Substitutions in a minibinder against glycine cleavage system protein H

The target is glycine cleavage system protein H from Nocardia.

Target sequence: MQVHQLPIDRAYTGKHLWVALAPGEGFADSPLRVGLTAAAVPDRAVAALRLPPIRSIVDAGVACGAVRMADGSEFAIHAPIGGLVTIHNAAALEQPELLAQDPFHAGWLFAVLPAPGSSSDGLLTHTRYLEELRTVTR

Starting minibinder sequence: GARNMSRKSLRVLRAMLEEAMAERDLSDVEFLIRFVRSYLDYARERGEDVPDVEDLFRDLEEGRRELAR

Computed backbone of the complex, before any changes:
């Protein structure tokens, strides 16, 4: 329903994560924030959030954390890029409902400094991610 | 390219070193050494000059030696 809220200044994954990497921006220049898209947390209350430890390495596409919904269901957070976890969003840990209320701004999760030699090749543009959302909702 | 780590990234890594030294956490310093070494190795393989990262690596090694005493 709210798929038209997708920011154009992000890259995406098929597991409904975004990276704060705009088209044409250099990859691996600075820590990049990551978060969930609205499609990851539709209409359901988020109860808890587990993030990868600060000062740990995450690998692109690999489960590194989890989101628990108020109904008791849980899904994994799959890191959208590989690298060093530099900081958590303390506000989201304290108030996990931010993930559903404002997923693209206040509801970010953690920042990753990309590993040397890593690339953005596995990330989807805004347009490609939107196309994937539309095919799922047919 | 990745010729130079950004100023923001360098500040973050130096803050992590400062925190590890204050807590005397040798394993965190050794972790940071491994991460920064991998960046240096990547840059050297490409022939890139990264003096700010080399300076950081030197400071990390000094920190490790201090905590290992």
């Amino acid at each position: 329903m709210q798929v038209h809220q997708l920011p154009i200044d992000r890259a995406y994954t098929g597991k409904h994560l975004w990276v704060a990497l705009a088209p044409g921006e250099g990859f691996a220049d600075s820590p990049l924030r990551v978060g969930l898209t609205a499609a990851a947390v539709p209409d359901r209350a988020v109860a808890a959030l587990r993030l990868p430890p600060i000062r740990s390495i995450v690998d692109a596409g690999v489960a590194c954390g989890a989101v628990r919904m108020a109904d008791g269901s849980e899904f994994a957070i799959h890191a959208p890029i590989g690298g060093l976890v530099t900081i958590h969003n303390a506000a989201a840990l304290e108030q996990p409902e931010l993930l559903a209320q404002d997923p693209f701004h206040a509801g970010w999760l953690f920042a990753v400094l990309p590993a040397p030699g890593s690339s953005s090749d596995g990330l989807l543009t805004h347009t490609r991610y939107l196309e994937e959302l539309r095919t799922v909702t047919r | 390219g990745a010729r130079n780590m950004s100023r923001k990234s360098l500040r973050v890594l130096r803050a992590m070193l400062e925190e590890a030294m204050a807590e005397r956490d040798l394993s965190d310093v050794e972790f940071l050494i491994r991460f920064v070494r991998s960046y240096l190795d990547y840059a050297r393989e490409r022939g890139e000059d990264v003096p700010d990262v080399e300076d950081l690596f030197r400071d990390l090694e000094e920190g490790r030696r201090e905590l290992a005493r």

All structures and binding changes described here are computed, and none has been checked by experiment.

Trial 1. Substituting V to N at position 12, in the binder's first helix, gives a large predicted loss of affinity. In the parent, which for now is the starting design, V12 rests against target T86. With asparagine, the binder cannot be placed reliably on the target, so its new contacts are unknown. A polar amide is probably a poor replacement for a small hydrophobic side chain here. The parent keeps V12.

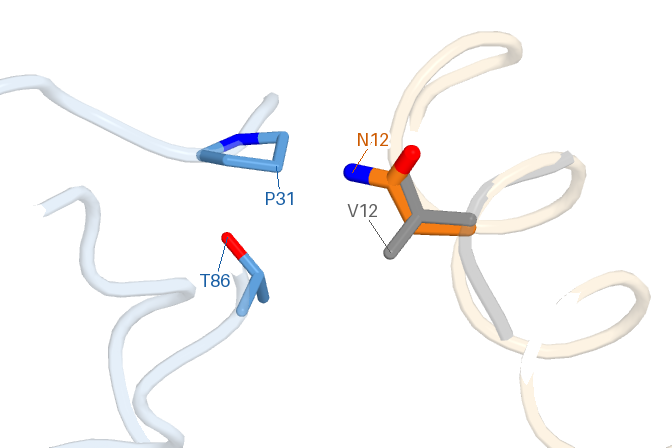
V to N at position 12, with the variant overlaid on the parent's pose, showing the old side chain in gray, the new one in orange and target P31 and T86 in blue. The close-ups each come from a single predicted structure, whose polar contacts are dashed; the text follows the consensus of the predictions, so the two can differ.

Trial 2. With M to L at position 16, one turn further along the first helix, predicted affinity falls. Binder M16 lies against target R55 and T86, and its backbone forms a hydrogen bond with R55. The leucine variant yields no trustworthy binding pose for comparison. Leucine is shorter and less flexible than methionine, and it may fit poorly with the neighbors it has in this parent. The substitution is set aside.

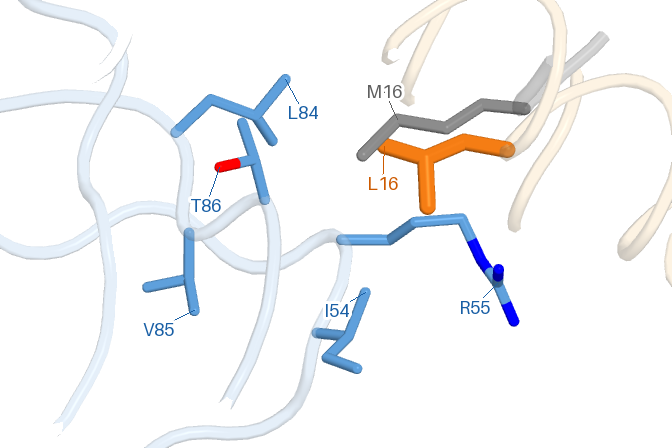
M to L at position 16, with target R55, L84 and T86.

Trial 3. Changing E to D at position 19, also in the first helix, leaves predicted affinity about the same. Binder E19 forms a salt bridge with target R55, whereas aspartate, equally charged but one carbon shorter, makes no lasting contact with the target. This suggests that the bridge adds little on its own, as is common for charge pairs that compete with water. E19 stays.

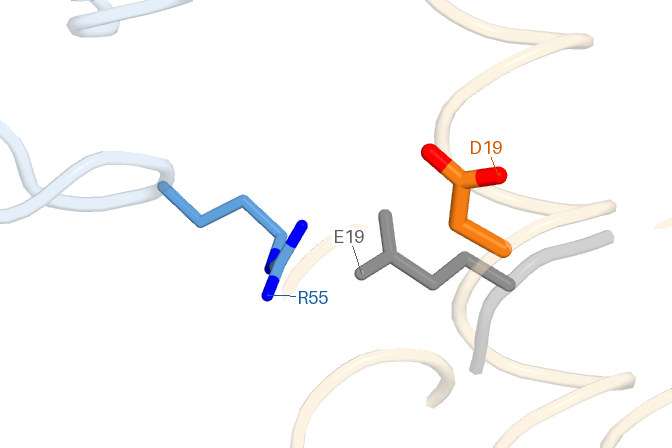
E to D at position 19, with target R55.

Trial 4. Substituting F to T at position 31, in the second helix, gives a large predicted gain. The phenylalanine ring spreads across target R55, S56, I57 and L84, while threonine touches only I57. Other binder residues find new partners: M16 and L32 both reach target L84, and E23 forms a salt bridge with target R55. The backbone hydrogen bond from binder M16 to R55 disappears, as does the contact between binder F35 and target I57. A plausible reading is that the bulky ring, despite its many contacts, keeps the two helices from settling against the target. This variant becomes the parent.

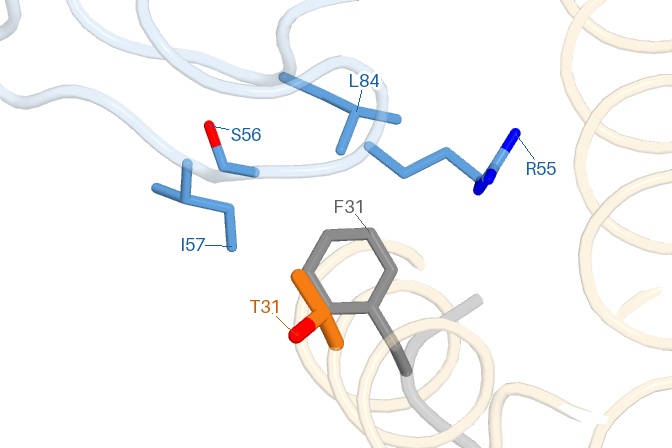
F to T at position 31, with target R55, S56, I57 and L84.

Trial 5. V to A at position 50, in a binder loop, is computed to be favorable. Neither side chain makes a persistent contact with the target, but the interface shifts elsewhere. Binder V12 now touches target P31, binder F35 regains target I57, and binder Y39 forms a hydrogen bond to the backbone of target P114. A hydrogen bond from binder S9 to the backbone of target S30 is lost. The effect appears indirect, and the contacts do not reveal how it arises. A50 is carried forward with T31.

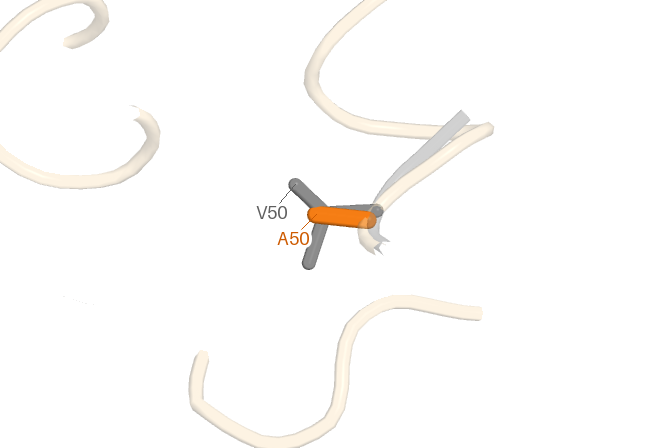
V to A at position 50, with no target residue near enough to be drawn.

Trial 6. With S to Y at position 9, early in the first helix, predicted affinity falls sharply. Serine sits against target L113. Tyrosine keeps that contact, adds packing and a backbone-to-backbone hydrogen bond with target D29, and hydrogen bonds to the backbone of target P114. However, binder V12 leaves target T86, and binder F35 gives up target L113 and P114 while gaining P116. The large ring seems to make its own contacts at the expense of more valuable hydrophobic packing. The parent keeps S9.

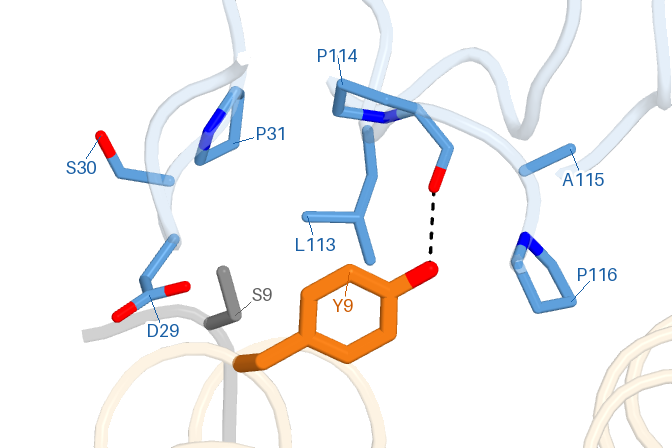
S to Y at position 9, with target D29, L113, P114 and their neighbors.

Trial 7. S to A at position 38, in the second helix, is predicted to weaken binding. Both residues lie against target P116, so the direct contact survives removal of the hydroxyl. The adjacent binder residue, Y39, loses its hydrogen bond to the target P114 backbone and its contact with A115, and binder V12 parts from target P31. Serine may help hold this stretch of helix where Y39 can engage the target. S38 is retained.

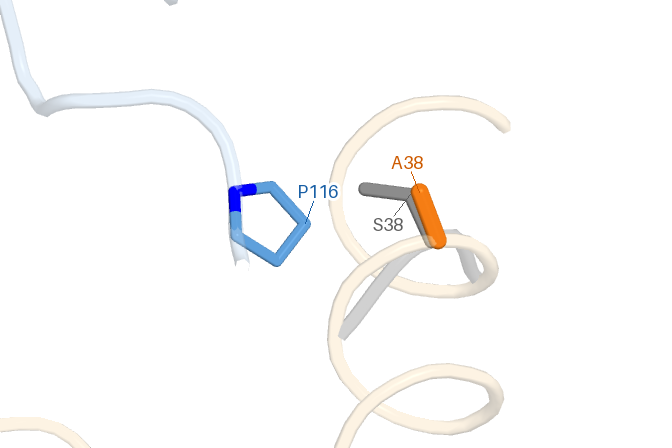
S to A at position 38, with target P116.

Trial 8. For E to R at position 19, predicted affinity is much lower. The salt bridge with target R55 gives way to a glancing contact between two arginines. Binder F35 also loses target I57, and binder Y39 loses target A115. Since aspartate gives up the same bridge at no clear cost in trial 3, the likelier cause is the arrival of a long, positively charged side chain beside the positive R55. The parent is unchanged.

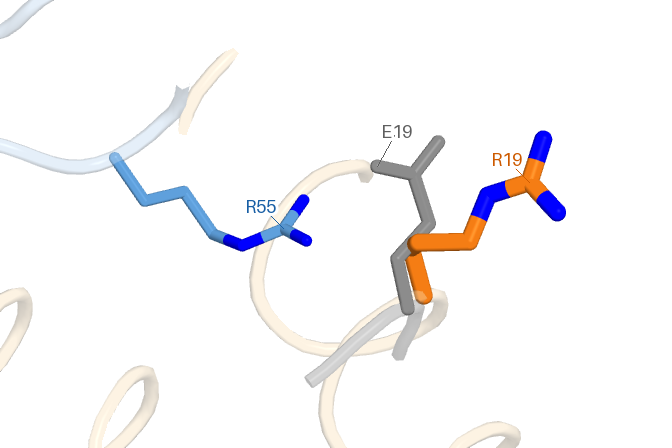
E to R at position 19, with target R55.

Trial 9. L to A at position 13, in the first helix, is computed to be roughly neutral. Leucine touches target L113, while alanine has no stable contact with the target. Binder S9 and F35 also cover L113 in the parent, which may be why this hydrophobic contact is dispensable. With no predicted gain, L13 stays.

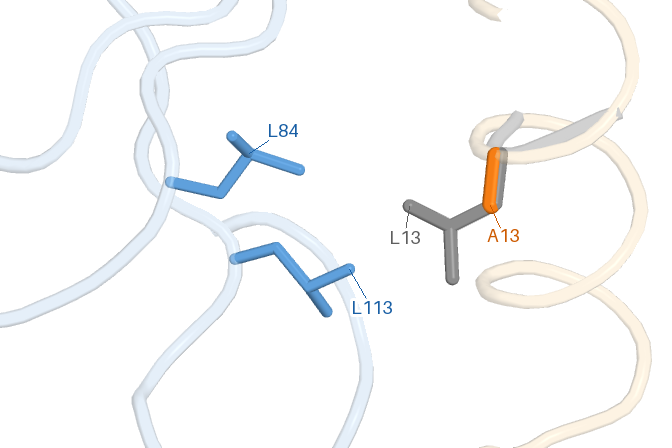
L to A at position 13, with target L84 and L113.

Trial 10. Changing S to T at position 6, in the loop before the first helix, makes little difference to predicted affinity. Serine lies against target D29 and hydrogen bonds to its backbone. Threonine bonds to that backbone through its own main chain and rests on target S30. Binder Y39 gains a hydrogen bond and packing with D29, while binder V12 loses target P31. These small exchanges appear to cancel, and the parent keeps S6.

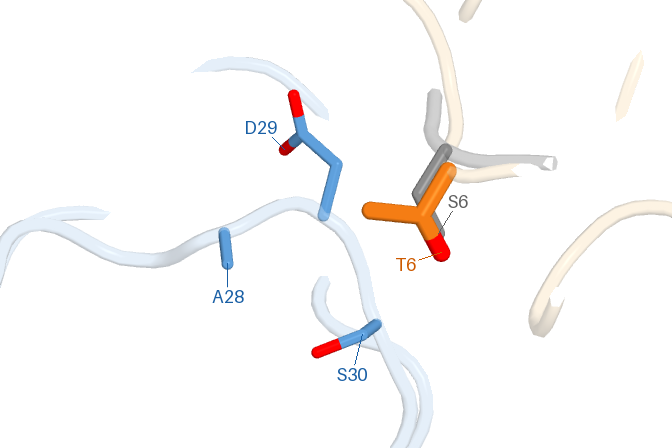
S to T at position 6, with target A28, D29 and S30.

Trial 11. With M to S at position 16, predicted affinity holds about level. Methionine in this parent spans target R55, L84 and T86, whereas serine reaches only R55. The contacts do not explain why shedding this packing costs so little, but a long hydrophobic side chain is apparently not essential here. Serine is not adopted.

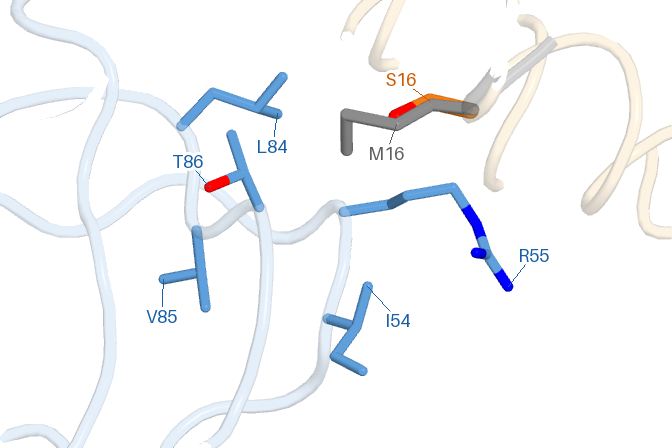
M to S at position 16, with target R55, L84 and T86.

Trial 12. M to L at position 16, now made in the parent carrying T31 and A50, is predicted to strengthen binding. Leucine keeps methionine's contacts with target R55 and T86 and gives up L84, while binder A20 comes to rest against R55. The shorter side chain may let the first helix sit closer to the target. The same substitution is computed to be unfavorable in trial 2, so its effect depends on the rest of the binder. The rearrangement around T31 is a plausible reason, although no trial separates its influence on L16 from that of A50. L16 joins the parent.

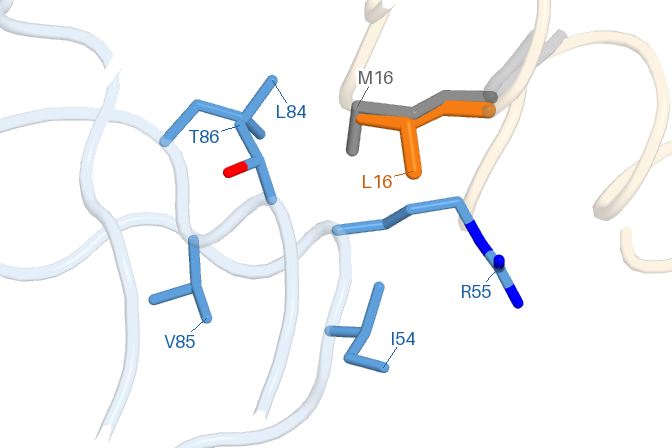
M to L at position 16, with target I54, R55, L84, V85 and T86.

Trial 13. Substituting E to Q at position 19 brings neither a clear predicted gain nor a loss. Glutamine is about as long as glutamate but uncharged, and it replaces the salt bridge to target R55 with a hydrogen bond. Together with trials 3 and 8, this suggests that the position accepts acidic or neutral polar residues and fares badly with a positive one. E19 remains.

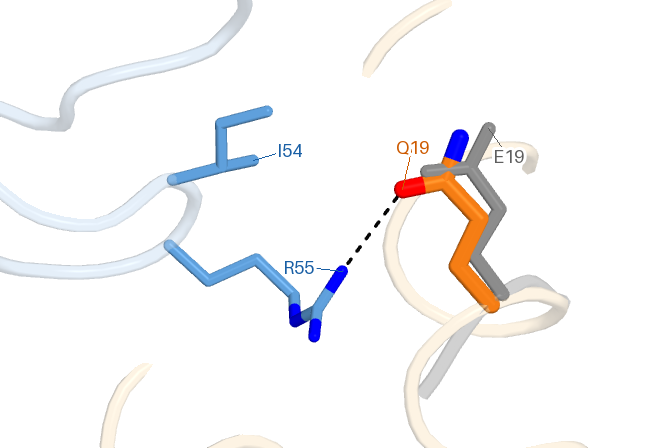
E to Q at position 19, with target I54 and R55.

Trial 14. D to Y at position 28, near the start of the second helix, is computed to be strongly unfavorable. Aspartate both lies against target R55 and forms a salt bridge with it, and tyrosine keeps only the packing. Binder D25 takes up a salt bridge with R55, but distant contacts break: binder S6 loses its hydrogen bond to the target D29 backbone, and binder S9 and V12 leave target L113 and T86, respectively. The ring may tilt the whole binder, though added bulk and lost charge cannot be told apart here. The parent keeps D28.

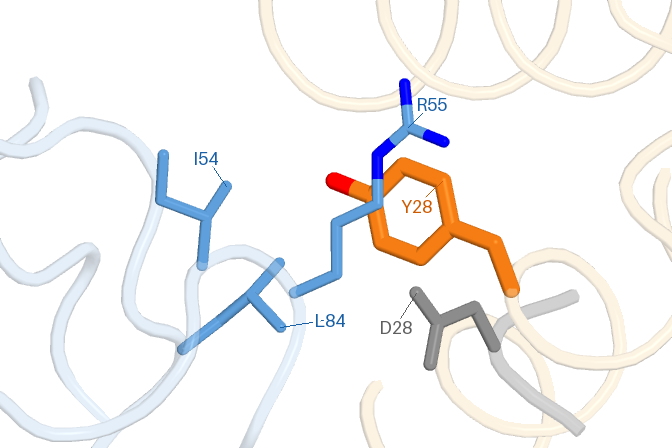
D to Y at position 28, with target I54, R55 and L84.

Trial 15. For Y to W at position 39, in the second helix, predicted affinity is essentially unchanged. Both rings rest on target A115 and P116, but tryptophan lacks tyrosine's hydrogen bond to the target P114 backbone. Aromatic packing may be what matters most here, or the larger ring may make up for the missing bond. Y39 is retained.

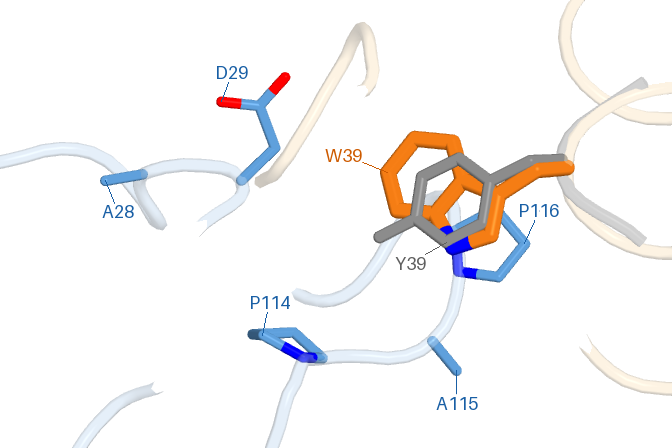
Y to W at position 39, with target P114, A115 and P116.

Trial 16. With A to Y at position 20, in the first helix, predicted affinity falls steeply. Tyrosine touches target R55, as alanine does, but binder L16 loses both target R55 and T86, and binder V12 loses target P31. The ring probably acts as a wedge, lifting the first helix where a methyl group allows a close approach. A20 stays.

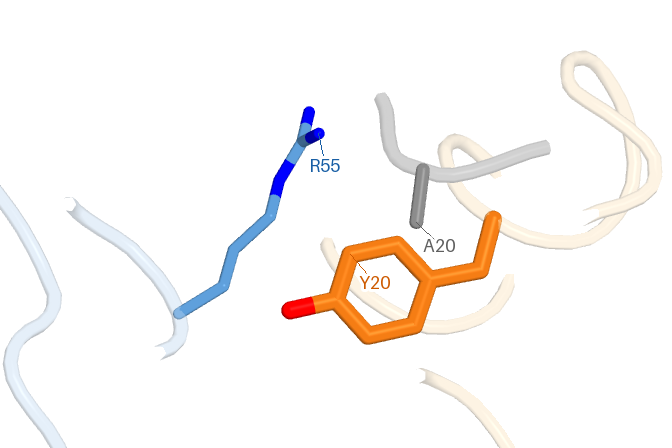
A to Y at position 20, with target R55.

The best design is the parent that emerges from trial 12. It carries M to L at position 16, F to T at position 31 and V to A at position 50. Its predicted affinity is much higher than that of the starting design, and its interface is modelled with confidence.

Final minibinder sequence: GARNMSRKSLRVLRALLEEAMAERDLSDVETLIRFVRSYLDYARERGEDAPDVEDLFRDLEEGRRELAR

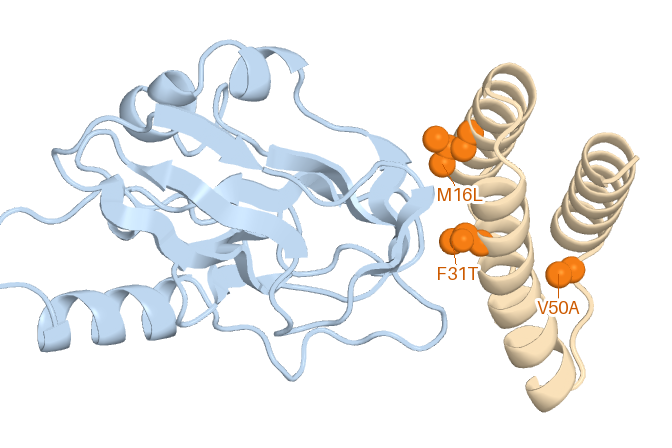
The whole final complex, with the target in pale blue, the binder in pale orange and the side chains that differ from the start as orange spheres.

The predictions favor a binder whose two helices lie closely against the target's strands. On the first helix, this means a compact hydrophobic residue at position 12, where valine meets target P31 and T86, and leucine at position 16 once T31 and A50 are present. On the second, a small threonine at position 31 is preferred over phenylalanine against target I57. Hydrophobic binder residues fill in beside it, with L32 on target L84 and F35 across target I57, L84 and L113, although neither is varied in these trials. Binder S38 and the aromatic residues at positions 39 and 42 cover the target loop around P116, with serine preferred to alanine at 38 and either tyrosine or tryptophan accepted at 39. Away from the interface, alanine is favored over valine at position 50.

Around target R55, the best model places acidic binder residues at positions 19, 23 and 28, though neutral glutamine serves about as well at 19. The predictions argue against arginine at binder position 19, asparagine at 12, and large rings in place of the small side chains at 9, 20, 28 and 31. On this target, they favor side chains that let their neighbors pack well over those that merely make more contacts of their own.